Designing a minibinder for an actinomycete sigma factor

The target was a sigma factor from Actinomycetes, or possibly one domain of it: MSMTAVEQAYRRHWARLLALLTAELRDLDLAEESLQDAFAAALAAWPPEPANPPAWLLTTARRRALSRLRREAVAARKLPLLVVDDPPRPRPSPTSGSS

The starting design was a 94-residue minibinder: RRRRRYRRVARVLRRLVEVQGGPDTITLEIRGGEVVTFNLKELAEVLEADDEESEEKAKELLNRLVEAVRQSEDDSDPAVQLLRTLKEYLERAA

Structure prediction before any mutation:
């Protein structure tokens, strides 16, 4: 009866996201695997009401796809793909009030 | 080669059926306002089969799907968008 935010996003967005990723990557297997990675990551990371599920999933899947391509290029002794700027990562905050 | 691609398409079609949560079919509105309906689960089963009768059936059904997708004017339906992507995948592999 109740569905998680990830399950809802899967039902609402999976088809469009796969279509977009496949068109961008020109590789259905890579797109499908990378999107699965993004949904798995969402299971671990999402709050109950995520702010922008399709944008987060697309960004995450693209990053996973590029990582997969870089690993394949290194294994095949080919040059890596063009470097893409990563979004800034949150800095570790100094722990205040450590006990 | 062709069987690997058929299996990939079948997997995608089965997931599309799963996420729709309803009928196993998709209805496409094509040029002229006509509608064509495909049973995606049946198509996936035919694509997964490993015999010559099923291979000829798969070719026939895929050709009909490709033609319907070519004529479809519904760009806002995510299922149609995905079917277009599958069409391009199959056409590039041919």
């Amino acid at each position: 009866m109740s569905m998680t935010a990830v399950e809802q996003a899967y039902r609402r967005h999976w088809a469009r996201l796969l279509a977009l990723l496949t068109a961008e990557l020109r590789d259905l297997d890579l797109a499908e695997e990378s999107l699965q990675d993004a949904f798995a990551a969402a299971l671990a990371a999402w709050p109950p009401e995520p702010a922008n599920p399709p944008a987060w999933l697309l960004t995450t899947a693209r990053r996973r796809a590029l990582s997969r391509l870089r690993r394949e290029a290194v294994a095949a002794r080919k040059l890596p793909l063009l470097v893409v700027d990563d979004p800034p990562r949150p800095r570790p905050s100094p722990t205040s009030g450590s006990s | 080669r062709r069987r690997r691609r058929y299996r990939r398409v079948a997997r995608v079609l089965r997931r599309l059926v799963e996420v729709q949560g309803g009928p196993d079919t998709i209805t496409l509105e094509i040029r002229g306002g006509e509608v064509v309906t495909f049973n995606l689960k049946e198509l996936a089963e035919v694509l997964e089969a490993d015999d010559e009768e099923s291979e000829e059936k798969a070719k026939e059904l895929l050709n009909r799907l490709v033609e319907a997708v070519r004529q479809s004017e519904d760009d806002s339906d995510p299922a149609v968008q995905l079917l277009r992507t599958l069409k391009e995948y199959l056409e590039r592999a041919a």

The site was a mostly helical patch of the target, where hydrophobic W14, A15, L18, A19 and L28 lay beside T22 and among charged R11, R16, R26, D29 and E32. The binder met it with helices 1 and 4. Helix 1 brought V12, L16 and V19 to the hydrophobic surface, while its R8, R11 and R15 formed salt bridges with the target's acidic residues. Helix 4 contributed P78, L82, T85, Y89 and R92.

All structures and binding changes here were predicted by computation, and none was confirmed by measurement. Each mutant was built from the best design so far and compared with it, and every swap refers to a binder residue.

1. L16->I and L82->R were predicted to make the binder bind the target far worse. In the starting design, binder L16 on helix 1 rested against target W14, and L82 on helix 4 nestled among target W14, A15, L18 and A19. The mutant could not be placed reliably on the target. Burying a charged arginine in that greasy patch was a plausible cause, though the swaps were not tested separately.

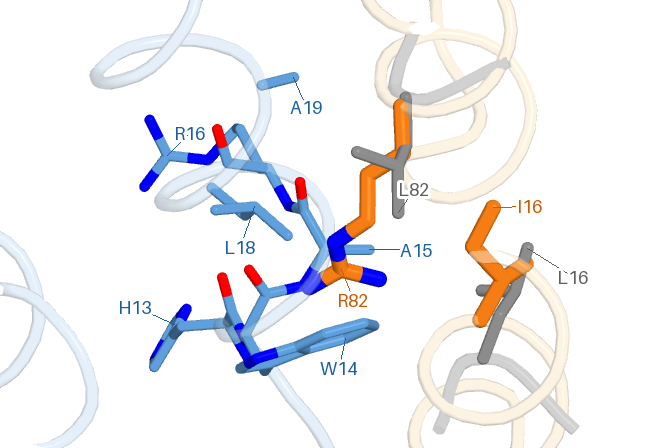
L82->R and L16->I laid onto the earlier pose near target W14, A15, L18 and A19, with old side chains gray, new ones orange and target residues blue. Here and below, any dashes link polar atoms that lie close in one sampled model; only those that persist from model to model count as bonds in the text.

2. For R8->E, E18->L and L82->T, predicted binding was far lower. On helix 1, R8 had formed a salt bridge with target D29, and E18 a backbone hydrogen bond with target R11. No dependable complex emerged. Glutamate may have repelled target D29, and small, polar threonine may have filled the leucine's hydrophobic seat poorly.

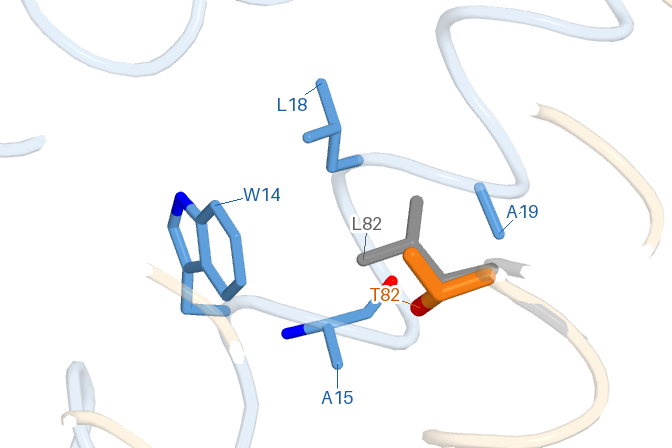
L82->T laid onto the earlier pose, beside target W14, A15, L18 and A19.

3. With R11->Y and L82->F, the binder ranked far below the starting design in predicted binding. Binder R11 had paired with target E32, a salt bridge that tyrosine cannot make. Phenylalanine kept position 82 hydrophobic but may have been too bulky for the space. The mutant's placement was too uncertain to check either idea.

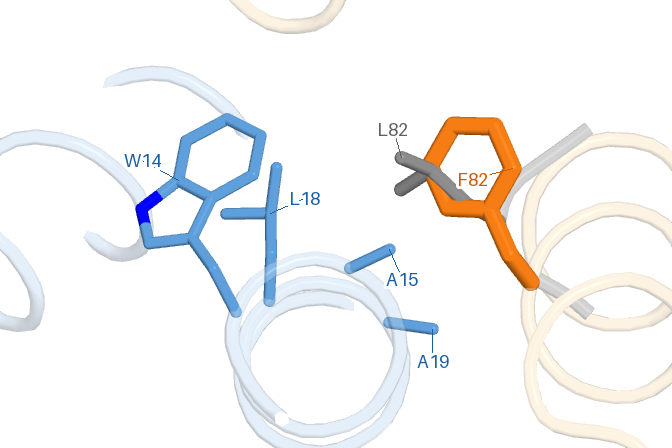
L82->F among target W14, A15, L18 and A19.

4. R8->S and P78->S were predicted to make the binder bind far better, and this mutant became the best design so far. Binder R8 had lain against target L28 and D29, whereas S8 simply hydrogen-bonded to D29. Binder R11 took over the salt bridge to target D29 and also settled against E32. On helix 4, S78 kept the proline's contact with target R16 but not A15. Binder T85 gained target A19, and binder E18 lost its backbone hydrogen bond. The small serines may have let both helices seat more comfortably, but neither could be credited alone.

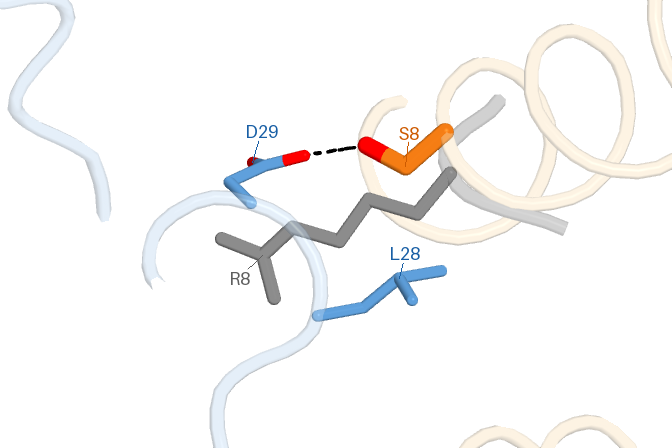
R8->S beside target L28 and D29, with the old binder laid onto the new pose.

5. For T85->A and L86->E, computed binding was far lower than for the new best design. Both positions lay on helix 4, where T85 had touched target A19 and T22, and L86 had leaned on target L28. The mutant had no trustworthy bound arrangement. Replacing a leucine-to-leucine contact with a charged group looked like the more disruptive change.

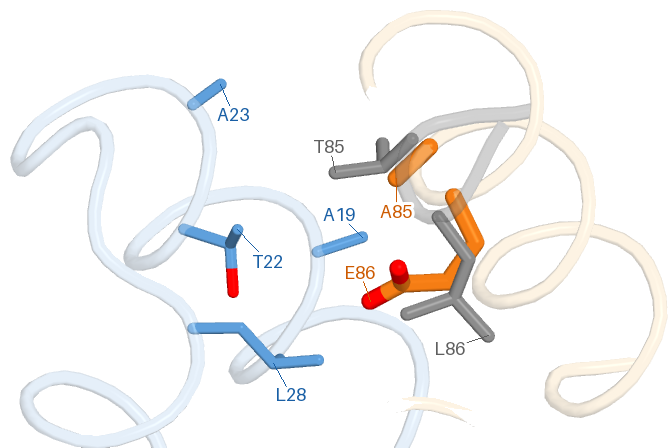
T85->A and L86->E near target A19, T22, A23 and L28.

6. With R4->T, L16->V and A79->M, the binder was expected to rank below the best design so far. Position 4 made no lasting contact either way, V16 still met target W14, and M79 only grazed target A15, as alanine had. Binder V19, however, lost its contact with target R11. The shorter side chain at 16 may have shifted helix 1.

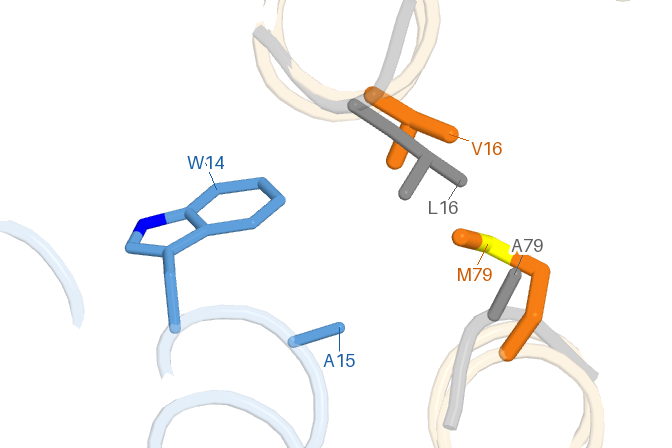
L16->V and A79->M beside target W14 and A15.

7. V19->Y, G21->Y and T85->M made the modelled binding far worse. Binder V19 had fitted against target Y10, R11 and W14, but tyrosine kept only Y10. The new Y21, in a loop, merely brushed target R11. M85 retained target A19 and T22, yet binder S78 lost target R16 and binder L86 lost target L28. The added bulk seemed to pry both helices from their seats.

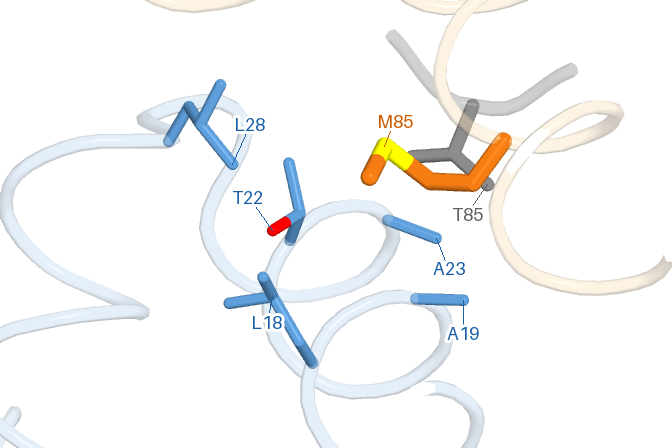
T85->M among target L18, A19, T22, A23 and L28.

8. For A10->G, R70->D and T85->A, predicted binding was higher, and all three swaps were carried forward. Binder positions 10, on helix 1, and 70, on helix 3, had no consistent target contact before or after. A85 met target A19 and T22 just as threonine had, so the contacts did not explain the gain. Alanine was at least tolerated there, which pointed to L86->E as the likelier problem in mutant 5.

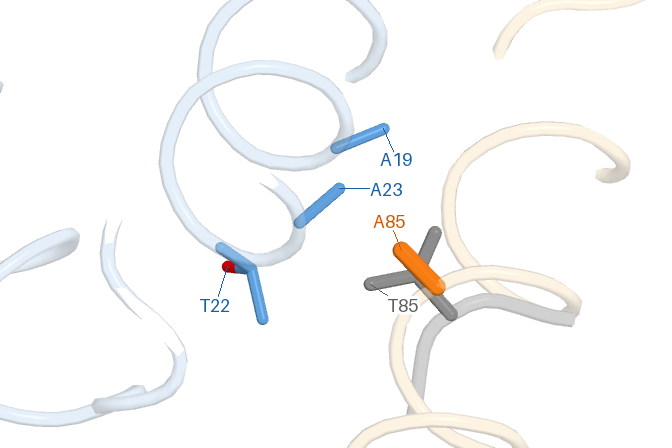
T85->A facing target A19, T22 and A23.

9. With A79->F and L86->M, the binder was predicted to rank far below the new best design. Binder A79 had lightly touched target A15, while F79 found no regular partner. M86 still lay against target L28. These modest differences did not account for so large a drop, although a ring may have been awkward at 79, or flexible methionine a poorer fit than leucine at 86.

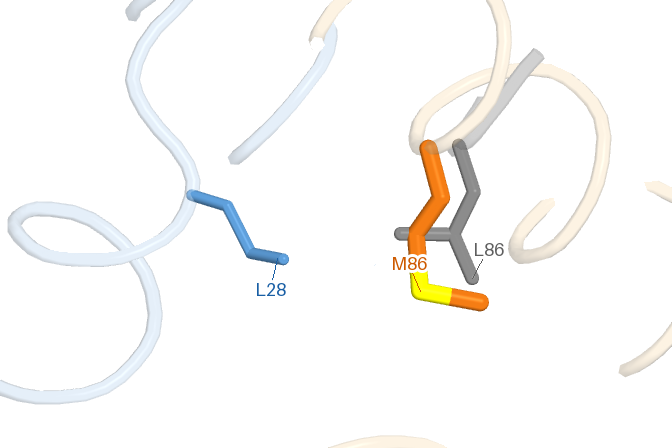
L86->M next to target L28.

10. L16->V, L82->M and L86->M were computed to make the binder bind far worse. These leucines had covered the target's hydrophobic surface from W14 across to L28, and without them no convincing complex formed. Every replacement was hydrophobic, which suggested that shape mattered too. L16->V and L86->M had each appeared in a losing mutant already, so L82->M could not be singled out.

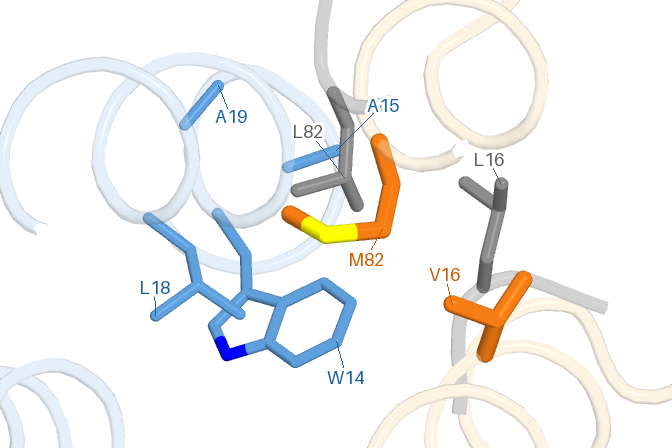
L82->M and L16->V near target W14, A15, L18 and A19.

11. For R1->S and R84->A, predicted binding was about steady, and the swaps were not kept. Neither position, at the binder's N-terminus and on helix 4, engaged the target before or after. These positive charges appeared to be dispensable.

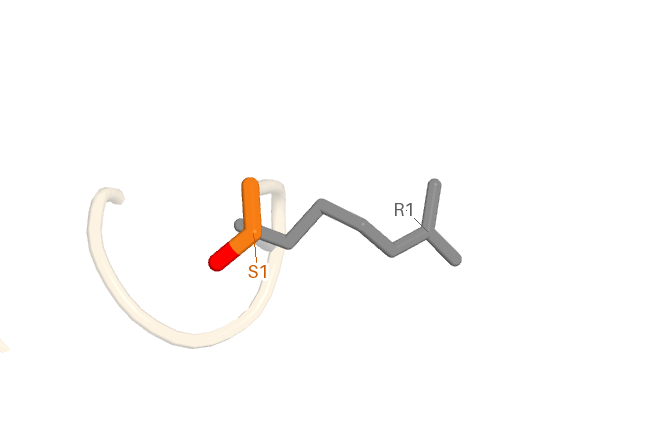
R1->S, with no target residue near enough to draw.

12. With V9->R, S78->W and Y89->E, the binder fell far below the best design so far in predicted binding. Binder V9 had skimmed target L28, S78 had sat against target R16, and Y89 had covered target D27 and L28. The mutant's position on the target was unresolved. New charges near target L28, an acid beside target D27 and a large ring in a serine's place were all plausible liabilities.

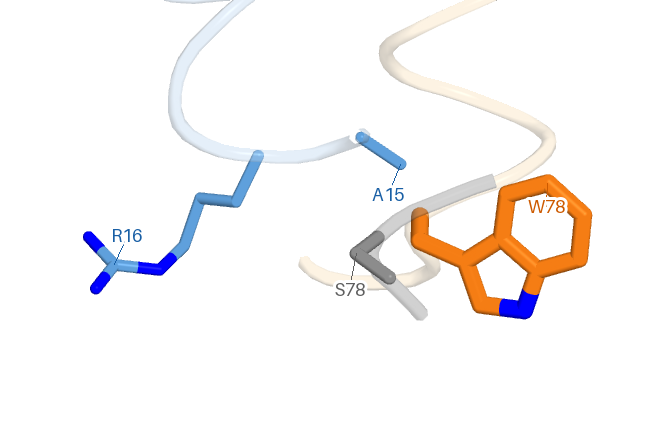
S78->W laid onto the earlier pose, near target A15 and R16.

13. S78->E and A85->F were predicted to make the binder bind far worse. Position 78 traded its contact with target R16 for target R11. F85 still touched target A19 and T22, but binder L82 lost target L18 and A19, and binder R11 no longer nestled against target E32. A large side chain at 85 may have propped helix 4 away from the surface, echoing the methionine in mutant 7, though neither swap was tried alone.

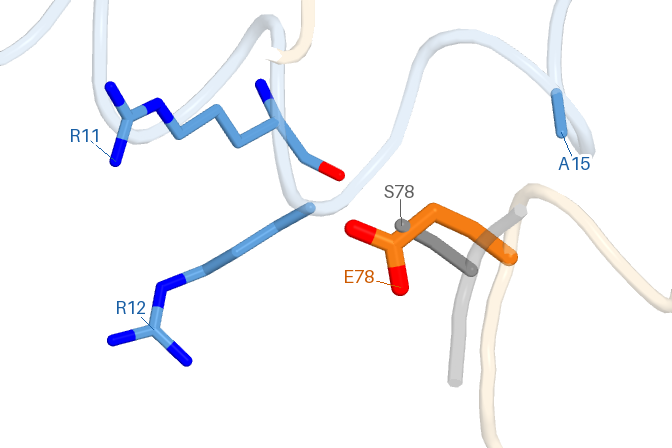
S78->E near target R11, R12 and A15, with the old binder laid onto the new pose.

14. For A49->G, Q71->R and Q81->M, modelled binding was essentially unchanged, so the best design so far stayed in place. Binder positions 49, in a loop, and 71, on helix 3, remained out of the interface. On helix 4, Q81 had only brushed target R16 and A19. Methionine made fuller contact with that arginine, with no evident benefit.

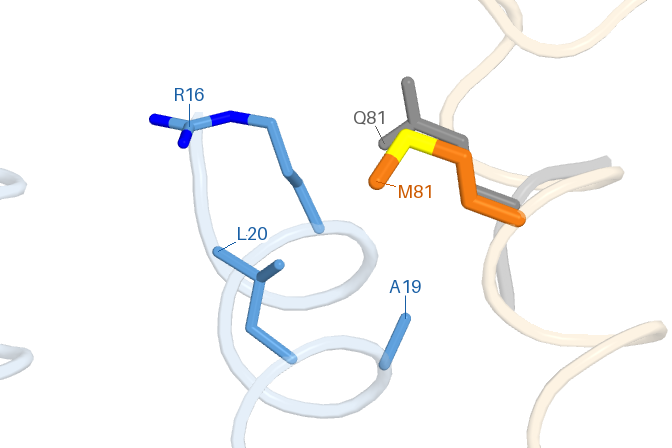
Q81->M beside target R16, A19 and L20.

15. With Y89->V and R92->W, the binder was expected to rank far below the best design so far. Valine gave up the tyrosine's contacts with target D27 and L28 and scarcely reached target T22. W92 stayed against target R26, removed the pairing of like charges and hydrogen-bonded to its backbone. Binder R15 exchanged a hydrogen bond to target Y10 for a salt bridge with E32, while binder R11 and S78 lost their close fit with target E32 and R16, respectively. Since the chemistry at 92 looked favorable, losing the ring at 89 was the stronger suspect.

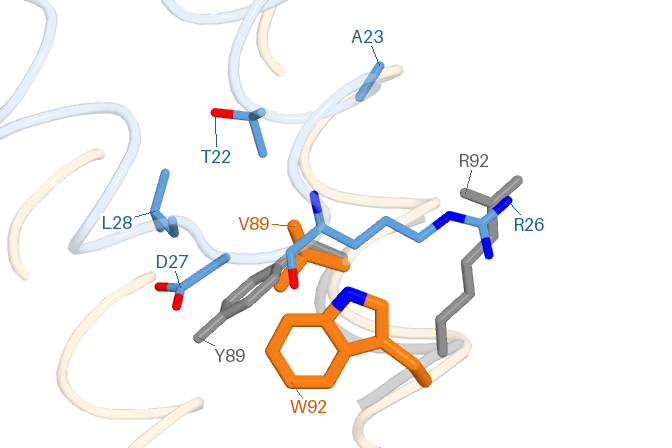
Y89->V and R92->W near target T22, R26, D27 and L28.

16. L28->I, F38->I and E48->L made no clear difference to predicted binding and were left behind. The binder's own L28 and F38 lay on strands 1 and 2, and E48 on helix 2. Neither the old nor the new side chains held any contact with the target, consistent with the neutral result.

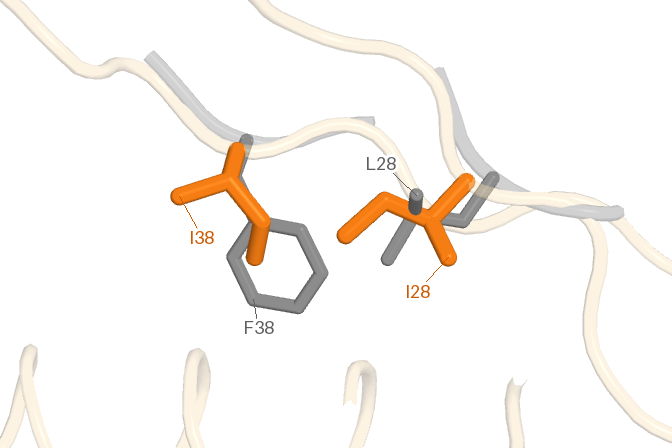
Binder swaps L28->I and F38->I, with no target residue close enough to show.

17. For E60->R, S76->N and Q81->M, computed binding held about level, and the mutant was not adopted. Binder positions 60, on helix 3, and 76, in a loop, stayed off the target. M81 lay against target R16 and L20, replacing glutamine's glancing contacts. Once again, extra contact at this edge seemed to add little.

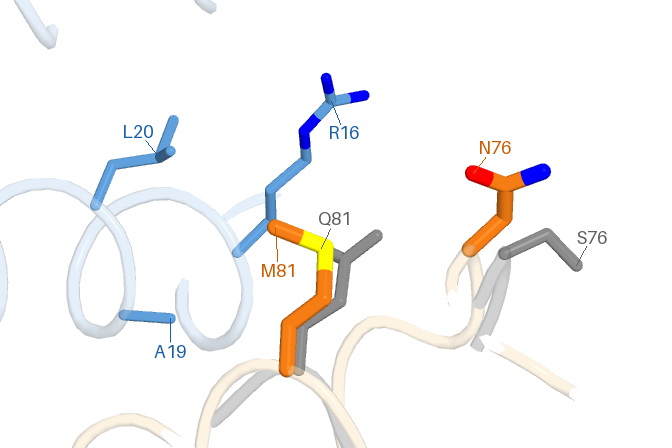
Q81->M and S76->N, shown with target R16, A19 and L20.

18. With R15->F and R92->Y, the binder ranked below the best design so far in predicted binding. F15 still rested on target W14 but could not make the arginine's hydrogen bond to target Y10, and binder R11 lost its snug contact with target E32. Y92 stayed beside target R26 and gained a hydrogen bond to it. The losses along helix 1 may have outweighed any relief from charge repulsion at 92.

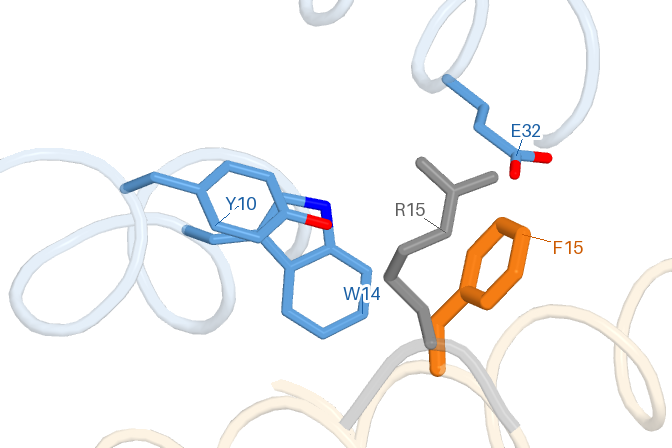
R15->F among target Y10, W14 and E32.

19. E18->D and Q81->M were predicted to leave binding about the same, and neither was kept. Binder E18 had no persistent contact in the best design so far, and D18 only grazed target R11. M81 again settled against target R16. As in mutants 14 and 17, methionine appeared acceptable there without offering an advantage.

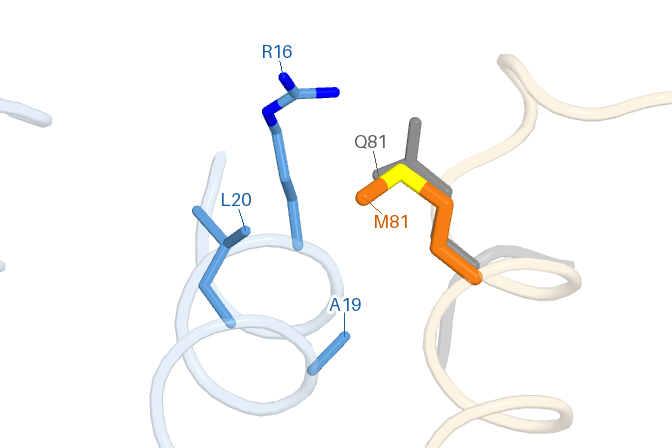
Q81->M near target R16, A19 and L20.

The overall best design was mutant 8, carrying R8->S, A10->G, R70->D, P78->S and T85->A. Its predicted binding was far better than that of the starting design, and its interface was modelled with confidence.

Final sequence: RRRRRYRSVGRVLRRLVEVQGGPDTITLEIRGGEVVTFNLKELAEVLEADDEESEEKAKELLNRLVEAVDQSEDDSDSAVQLLRALKEYLERAA

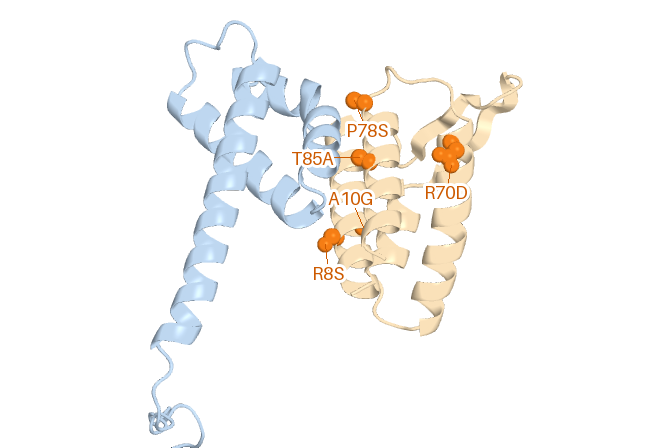
The whole final complex, with the target pale blue, the binder pale orange and side chains that differ from the start as orange spheres.

For this target, the predictions favored a closely fitted hydrophobic center. On binder helix 1, V12 met target L18 and L28, L16 met W14, and V19 met Y10, R11 and W14. On helix 4, L82 sat among target W14, A15, L18 and A19, while binder L86 and the ring of Y89 covered target L28. Every mutant that altered binder position 16, 19, 82, 86 or 89 fared worse, even with hydrophobic replacements, although these swaps always came in combination and V12 was never varied.

Around that center, the predictions favored small side chains and well-placed arginines. Serine suited binder position 8, beside target D29, and position 78, beside target R16, while alanine suited position 85, opposite target A19 and T22. Binder R11 bridged the target's acidic D29 and E32, and binder R15 combined a hydrogen bond to target Y10 with contact against W14.

The changes to avoid, as far as these grouped predictions showed, were charges at binder positions 82, 86 or 89, bulky side chains at 19, 78, 79 or 85, and loss of the ring at 89. Added contact at 81 brought no predicted gain, and removing the like charge at 92 did not make up for losses elsewhere in the interface.